The target is a DUF2442 domain-containing protein from Nitrospira.

Target sequence: MVTNEPRISTIEVSDETITAQLTDGRKISVPLVWSWRLTNATPEQRKNFQIIGNGHGVHWPDVDEDISAIGMLEGLPARPVKHPV

Starting nanobody binder, numbered sequentially: QVQLVESGGGLVQVGGSLRLSCVVSGSIFSRAIVGWYRQAPGKRREMVADITSDGYTEYAGSVKGRFTISRDNAKKTSYLQMNNVKPEDTGVYYCRLLFFTAYWGQGTQVTVSS

Backbone model:
């Protein structure tokens, strides 16, 4: 039985982070720069969101951005810094 | 790299049925939210249906009871069964895969004729 997938109850976008409050009490923050659409959005656009998929994700209609709860937890790594080997 | 390929679009008569498929390359399929969106000429792209990794579904009110979204994680494929189609269902249908952010297919045309 797969039962405890993360569910977002609310979200906040600051100048540095995207922070989700989960229904199980956890709080997850990821860097704002992971979403170029939210990085370039106004504060008003960042506040205009809708919880989707029964908490599995969030939609920002003004910037057409969607972010999933599981994606916040598992993450996309920051782009690797390329070093000469 | 994640790639999404839609198929199954075409011409369908009012009241008819059509089944769309979206095949996804990439290991994240089974954990992602999969969706179907559509865009009619002169209108914004709109959500049609979403299905979560644990099988929760949502539908736009205009298609509820007529369309069914499903997924087959073993085949990395999502289906949209379109029944009792109406002229307003005409548009380009896009598969969407949401993991951290969204990945989109190229779209498949559905045209409902009388």
């Amino acid at each position: 039985m797969v039962t405890n997938e993360p569910r977002i109850s609310t979200i906040e976008v600051s100048d540095e982070t995207i922070t989700a409050q989960l229904t199980d009490g956890r709080k997850i923050s990821v860097p704002l720069v992971w979403s170029w659409r939210l990085t370039n959005a106004t504060p008003e656009q960042r506040k205009n969101f809708q919880i989707i998929g029964n908490g599995h994700g969030v939609h920002w209609p003004d910037v057409d951005e969607d972010i999933s709860a599981i994606g916040m937890l598992e993450g996309l790594p920051a782009r690797p810094v390329k070093h000469p080997v | 790299q994640v790639q999404l390929v839609e198929s199954g679009g075409g011409l369908v008569q009012v009241g008819g049925s059509l089944r769309l498929s979206c095949v996804v390359s990439g290991s994240i399929f089974s954990r992602a939210i999969v969706g179907w969106y559509r865009q009619a000429p002169g209108k914004r792209r709109e959500m049609v249906a979403d299905i979560t990794s644990d099988g929760y579904t949502e539908y736009a009110g205009s298609v509820k009871g007529r369309f069914t979204i499903s997924r087959d994680n073993a085949k990395k494929t999502s289906y949209l069964q379109m029944n009792n189609v109406k002229p307003e269902d005409t548009g380009v249908y896009y598969c969407r895969l949401l993991f951290f952010t969204a990945y989109w297919g190229q779209g498949t045309q559905v045209t409902v004729s009388s």

Every structure here, and every gain, loss or tie in affinity, is a computational estimate rather than a measurement.

## Variant 1: positions 96 and 100

Predicted affinity after mutating arginine 96 to aspartate and phenylalanine 100 to tyrosine, both in CDR3, stands far above that of the starting design. Phe100 lay against a largely hydrophobic target patch including Val30, Trp34, Ile67 and Met72. In a shifted pose, the more polar Tyr100 meets target Trp34, Gly75 and Leu76, and binder Tyr37 gains a hydrogen bond to target His59.

Asp96 replaces a salt bridge to target Asp66 with a like-charge pairing, normally a penalty. The new pose may outweigh this, but neither mutation can be credited separately. Both enter the baseline, the best design so far.

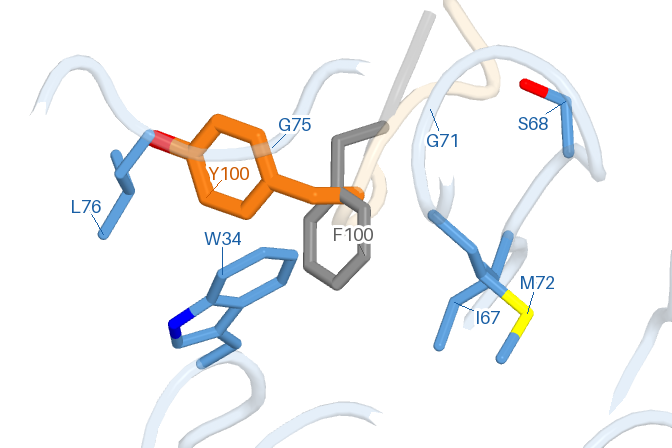
Phenylalanine 100 to tyrosine, with the old side chain gray, the new one orange, and target residues including Trp34, Gly75 and Leu76 blue. These views use one predicted model apiece and draw its polar contacts as dashes; the description keeps to bonds found in a majority of the models.

## Variant 2: positions 52, 53 and 99

Substituting threonine 52 to serine, serine 53 to arginine and phenylalanine 99 to tyrosine is predicted to enhance affinity. In CDR2, Ser52 gives up contact with target His56, while Arg53 forms salt bridges with target Glu5 and Glu74. Tyr99 keeps the ring's contacts with target Ile70, Gly71 and Glu74 and adds a hydrogen bond to Glu74. The new polar pairings plausibly help, and all three mutations carry forward.

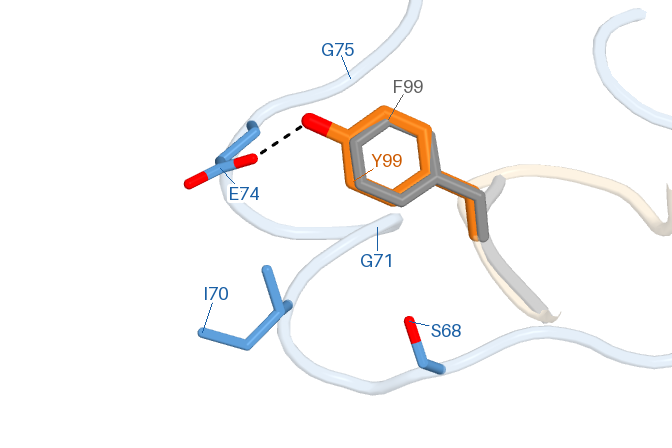
Phenylalanine 99 to tyrosine, beside target Ile70, Gly71 and Glu74.

## Variant 3: position 53

Assuming the binder reverts arginine 53 to serine, the complex is expected to be far less stable. Serine cannot supply the salt bridges to target Glu5 and Glu74, and no reliable binding arrangement emerges. This particular baseline appears to depend on the arginine, which stays.

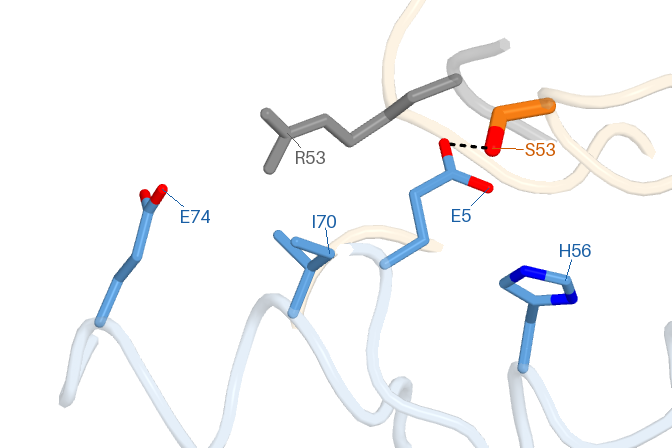
Arginine 53 to serine, with target Glu5, His56, Ile70 and Glu74.

## Variant 4: positions 58, 99 and 100

The sequence containing glutamate 58 to leucine, tyrosine 99 to glutamine and tyrosine 100 to leucine is predicted to bind much more loosely. Binder Glu58 hydrogen-bonded to the backbone of target Gly53, and the tyrosines covered the surface around target Ile70 and Trp34. Losing both rings may be costly, but the variant's placement is too uncertain to tell. The baseline holds.

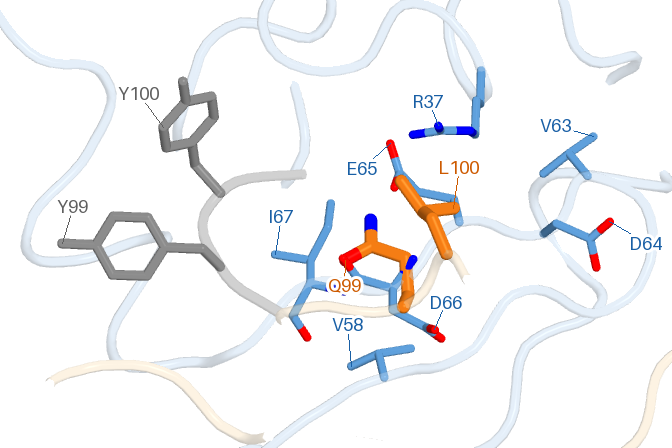
Tyrosine 99 to glutamine and tyrosine 100 to leucine, overlaid on the earlier pose, with target Arg37, Glu65 and Asp66.

## Variant 5: positions 53 and 99

Computed affinity after arginine 53 to serine and tyrosine 99 to tryptophan stands above the baseline's. Ser53 trades the salt bridges for a hydrogen bond to target Glu5. Trp99 still covers target Ile70, Gly71 and Glu74, and now hydrogen-bonds to the backbone of Gly75.

Variant 3 differs only at position 99, so tryptophan accounts for the recovery. Its larger ring may anchor CDR3 well enough to make the arginine unnecessary. Both mutations are kept.

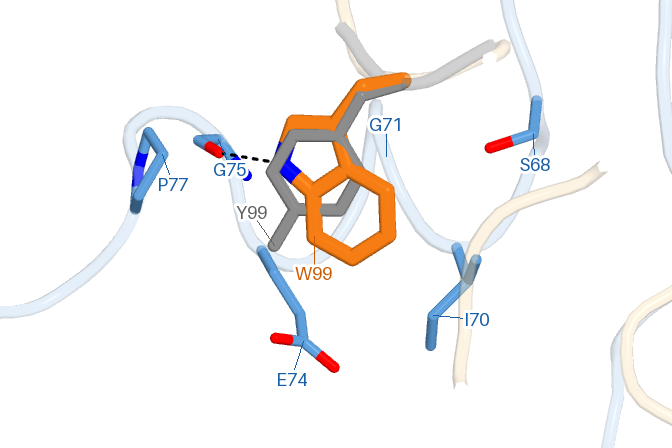
Tyrosine 99 to tryptophan, among target Ile70, Gly71, Glu74 and Gly75.

## Variant 6: positions 98, 99 and 101

The combined substitution of leucine 98 to asparagine, tryptophan 99 to serine and threonine 101 to histidine sharply reduces predicted affinity. Leu98 rested against target Ile52 and Asp66, Trp99 covered the helix at target Ile70, and Thr101 hydrogen-bonded to target Arg37 and Glu65. The variant cannot be placed reliably, perhaps because CDR3 loses so much nonpolar surface, and is discarded.

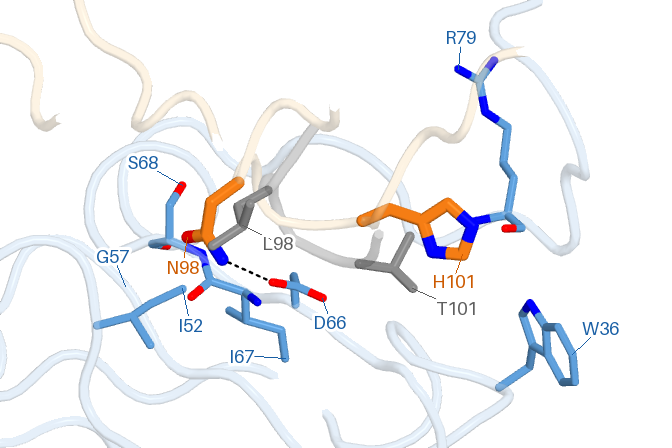
Leucine 98 to asparagine and threonine 101 to histidine, with target Ile52, Asp66 and Ser68.

## Variant 7: position 101

If the binder acquires threonine 101 to tryptophan, the modelled complex is much less stable. No trustworthy pose remains. A small hydroxyl-bearing residue seems suited to hydrogen bonding with target Arg37 and Glu65, where a bulky ring may not fit. Thr101 stays.

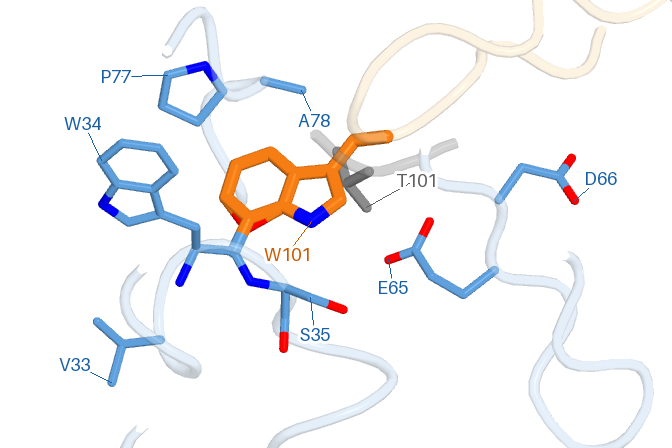
Threonine 101 to tryptophan, with target Trp34, Glu65 and Asp66.

## Variant 8: positions 58 and 103

With glutamate 58 to glutamine and tyrosine 103 to arginine, the sequence is expected to bind far more loosely. Binder Glu58 touched target Ile52 and Gly53, while Tyr103 only grazed target Pro77. These modest contacts do not explain the loss of a dependable pose, though both mutations make the binder more positive. Neither is kept.

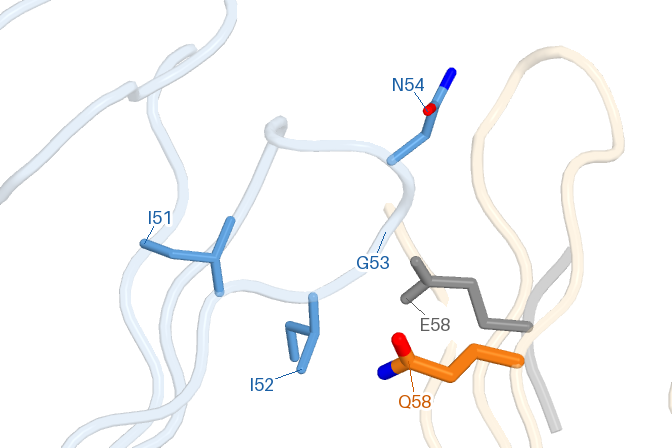
Glutamate 58 to glutamine, near target Ile52, Gly53 and Asn54.

## Variant 9: position 58

Predicted affinity after glutamate 58 to aspartate stands about level with the baseline's. The shorter acid loses the hydrogen bond to the backbone of target Gly53 and makes no lasting target contact. That bond therefore looks dispensable, at least when the negative charge remains. The baseline keeps Glu58.

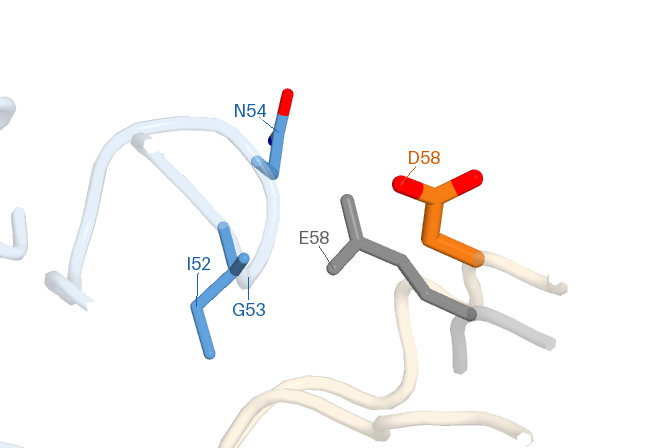
Glutamate 58 to aspartate, near target Ile52, Gly53 and Asn54.

## Variant 10: positions 100 and 102

Substituting tyrosine 100 to alanine and alanine 102 to asparagine greatly reduces computed affinity. The first removes the ring from target Trp34 and Leu76. The second enlarges a residue whose backbone hydrogen-bonds to target Arg37, Glu65 and Asp66, possibly crowding that close approach. Either could explain why no credible pose is found, and both are dropped.

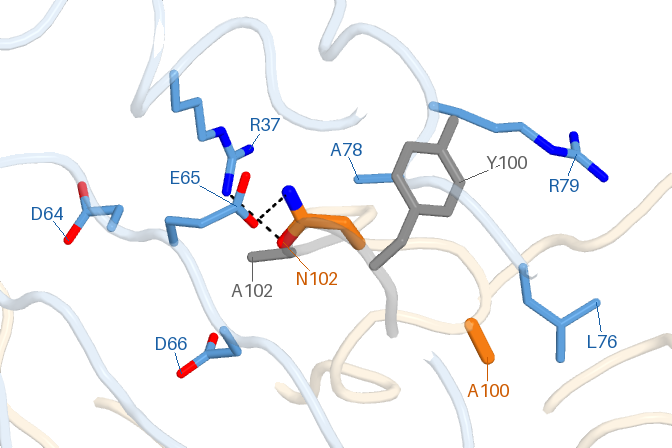
Alanine 102 to asparagine and tyrosine 100 to alanine, with target Arg37, Glu65, Asp66 and Leu76.

## Variant 11: positions 53 and 96

Assuming the binder takes on serine 53 to asparagine and aspartate 96 to valine, the complex is predicted to be far less stable. Ser53 hydrogen-bonded to target Glu5, and Asp96 sat near the like charge of target Asp66. Removing that apparent repulsion might seem helpful, yet the pose becomes uncertain. The contacts leave this unexplained, and the baseline stands.

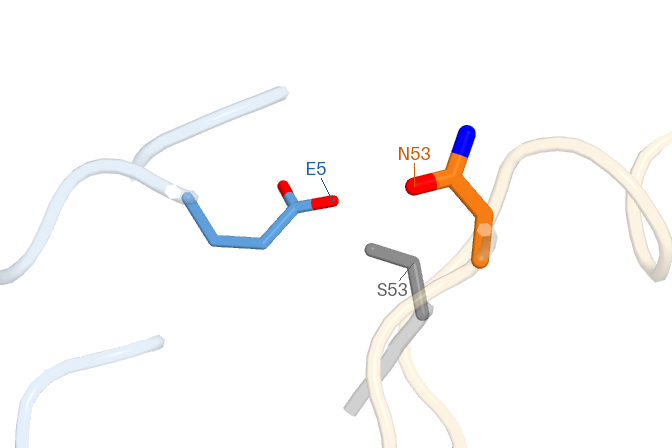
Serine 53 to asparagine, with target Glu5.

## Variant 12: position 50

The sequence containing aspartate 50 to methionine is predicted to bind more tightly. This CDR2 aspartate only brushed target Ile52 and Gly53, whereas Met50 settles against Gly53. Binder Ser52 and Tyr56 gain contact with target His56, although Glu58 and Leu98 lose contact with target Ile52. A flexible nonpolar side chain probably suits this uncharged spot better than an unpaired acid. Met50 joins the baseline.

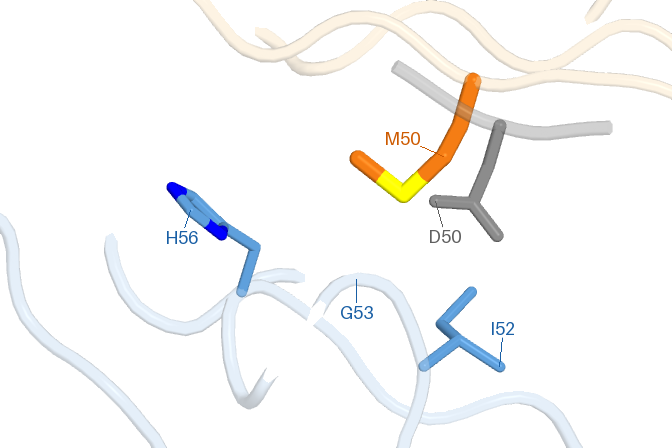
Aspartate 50 to methionine, beside target Ile52, Gly53 and His56.

## Variant 13: positions 31 and 56

Modelled affinity after arginine 31 to alanine and tyrosine 56 to threonine falls below the baseline's. In CDR1, Ala31 forfeits the salt bridge to target Glu74. In CDR2, Thr56 still touches target His56 but no longer reaches Gly53 or Asn54. Either loss may contribute, and neither mutation is retained.

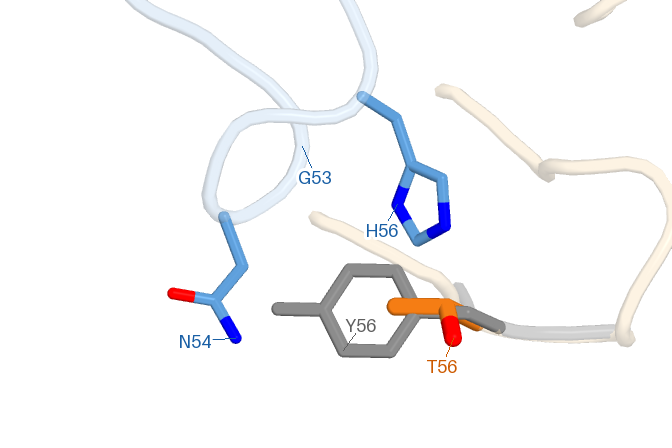
Tyrosine 56 to threonine, with target Gly53, Asn54 and His56.

## Variant 14: positions 56, 58 and 100

The triple substitution of tyrosine 56 to serine, glutamate 58 to methionine and tyrosine 100 to methionine is predicted to reduce affinity greatly. Ser56 loses its hold on the target, and Met58 only skims target Ile52 and Gly53. Met100 reaches the target patch Phe100 once occupied, including Val30, Ile67 and Met72. Filling that patch does not rescue this combination, so the baseline is unchanged.

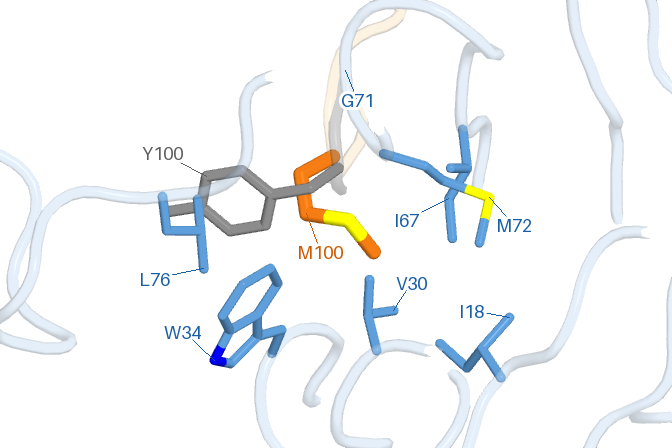
Tyrosine 100 to methionine, among target Val30, Trp34, Ile67 and Met72.

## Variant 15: positions 53, 58 and 102

Should the binder acquire serine 53 to asparagine, glutamate 58 to aspartate and alanine 102 to phenylalanine, the predicted complex becomes much less stable. No convincing pose forms. Asp58 was tolerated earlier and Ser53 now only grazes target Glu5, so suspicion falls on Phe102 crowding the backbone pairing with target Asp66. However, Asn53 also accompanied a large loss in variant 11. None carries forward.

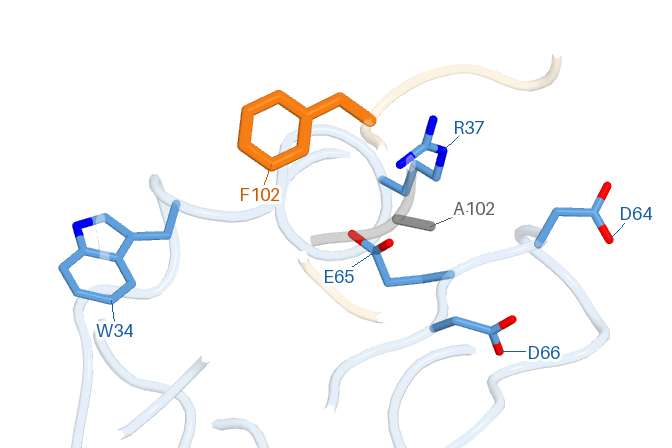
Alanine 102 to phenylalanine, overlaid on the earlier pose, with target Arg37, Glu65 and Asp66.

## Variant 16: positions 56 and 99

The sequence containing tyrosine 56 to glutamine and tryptophan 99 to isoleucine is expected to bind far more loosely. Gln56 leaves target Gly53, Asn54 and His56 to hydrogen-bond with target Asn4 and Arg7. Ile99 keeps the backbone bond to target Ser68 but loses the ring's contacts with Ile70, Gly71, Glu74 and Gly75. The new bonds seem a poor exchange for aromatic coverage, and both rings stay.

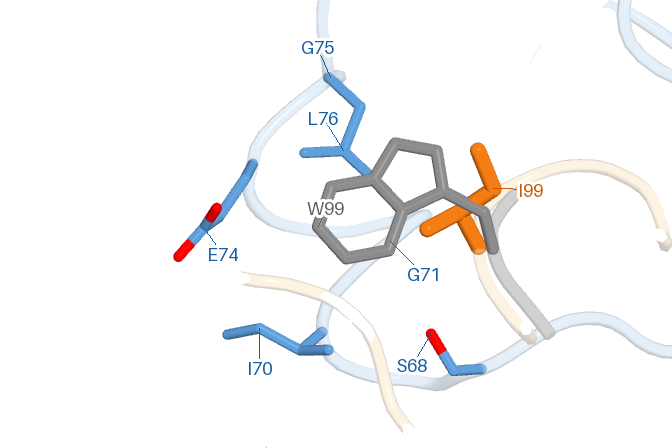
Tryptophan 99 to isoleucine, with target Ser68, Ile70, Glu74 and Gly75.

## Variant 17: positions 52 and 54

Computed affinity after serine 52 to leucine and aspartate 54 to glycine roughly matches the baseline's. Leu52 retains contact with target His56 and also reaches Glu5. Gly54 removes both a contact and a like-charge pairing with that glutamate, while binder Tyr56 slips off target Gly53. Gains and losses may cancel, and the baseline remains.

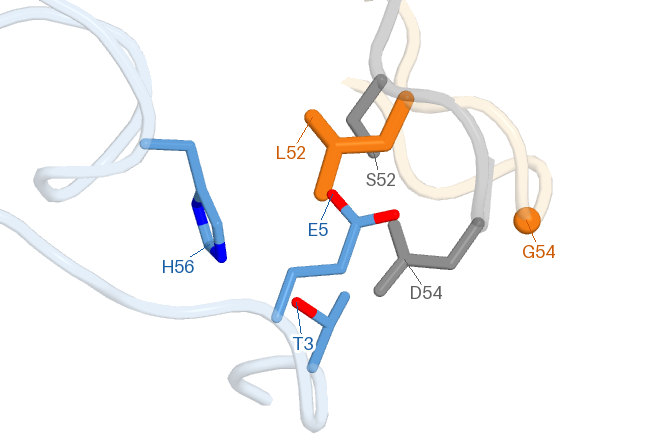
Serine 52 to leucine and aspartate 54 to glycine, with target Thr3, Glu5 and His56.

## Variant 18: position 58

The glutamate 58 to arginine substitution strongly reduces predicted affinity, leaving the pose unresolved. Since aspartate did without the hydrogen bond to target Gly53, the reversed charge or added bulk is the likelier cause. Every variant lacking an acid here has fared much worse, though only this one makes that change alone. Glu58 stays.

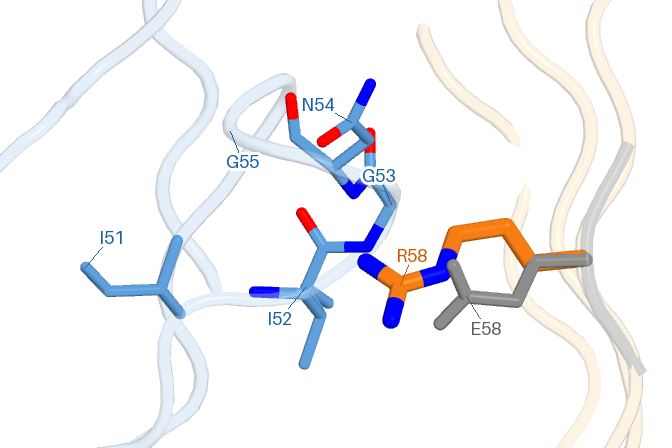
Glutamate 58 to arginine, overlaid on the earlier pose, near target Ile52, Gly53 and Asn54.

## Variant 19: positions 54 and 101

Assuming the binder acquires aspartate 54 to lysine and threonine 101 to arginine, the modelled complex is far less stable. Lys54 touches target Glu5 without forming a salt bridge. Arg101 does form salt bridges, with target Asp64 and Asp66, but abandons threonine's hydrogen bonds to Arg37 and Glu65. Binder Trp99 also loses its bond to target Gly75. Complementary charges apparently do not make up for the disturbed CDR3 fit, and both mutations are dropped.

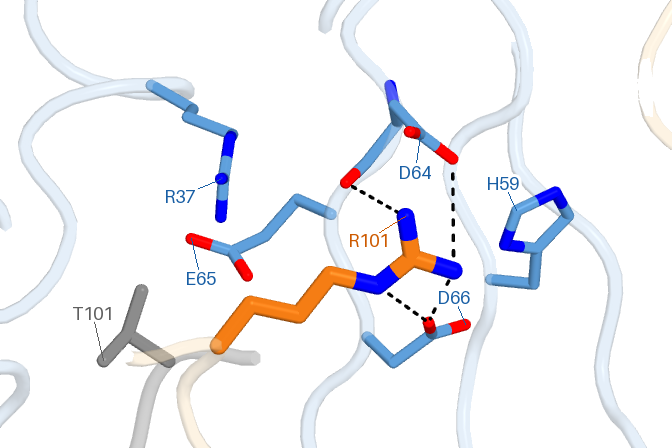
Threonine 101 to arginine, with the old binder overlaid on the new pose, near target Arg37, Asp64, Glu65 and Asp66.

## What the predictions favor

The best design is variant 12, predicted to bind far more tightly than the start. It carries the new residues Met50, Ser52, Asp96, Trp99 and Tyr100.

Final sequence: QVQLVESGGGLVQVGGSLRLSCVVSGSIFSRAIVGWYRQAPGKRREMVAMISSDGYTEYAGSVKGRFTISRDNAKKTSYLQMNNVKPEDTGVYYCDLLWYTAYWGQGTQVTVSS

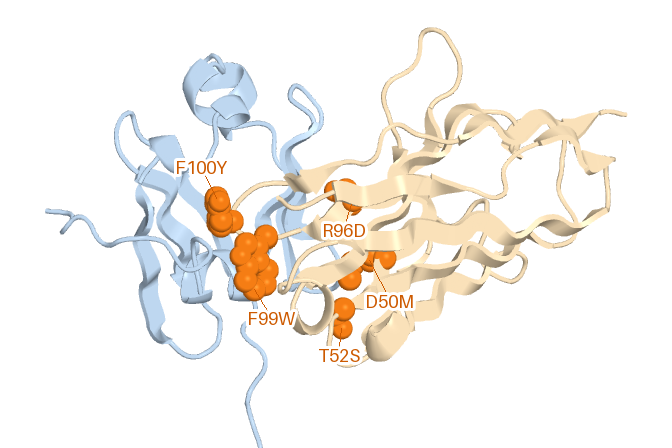
The final complex, with the target pale blue, the binder pale orange and side chains that differ from the start as orange spheres.

The predictions favor a CDR3 whose backbone pairs with target Asp66 and Ser68, with Leu98 lying against both. They favor tryptophan at binder position 99 over target Ile70 to Gly75, and tyrosine at 100 against target Trp34 and Leu76. Small residues, Thr101 and Ala102, suit the close approach to target Arg37 and Glu65.

Around this core, the preferred binder has nonpolar Met50 and aromatic Tyr56 near target Gly53, an acid at 58, and Arg31 paired with target Glu74. Framework Tyr37, Arg44 and Trp104 add contacts with target His59, Asp62 and Asp64, respectively, though none is tested by mutation. Binder positions 52 and 54 appear more forgiving.

The changes to avoid are bulk at binder position 101, arginine at 58 and, on evidence from combined mutations only, enlarging Ala102 or removing the rings at 56, 99 and 100. Charge matching alone is a poor guide, since the favored design keeps Asp96 beside target Asp66.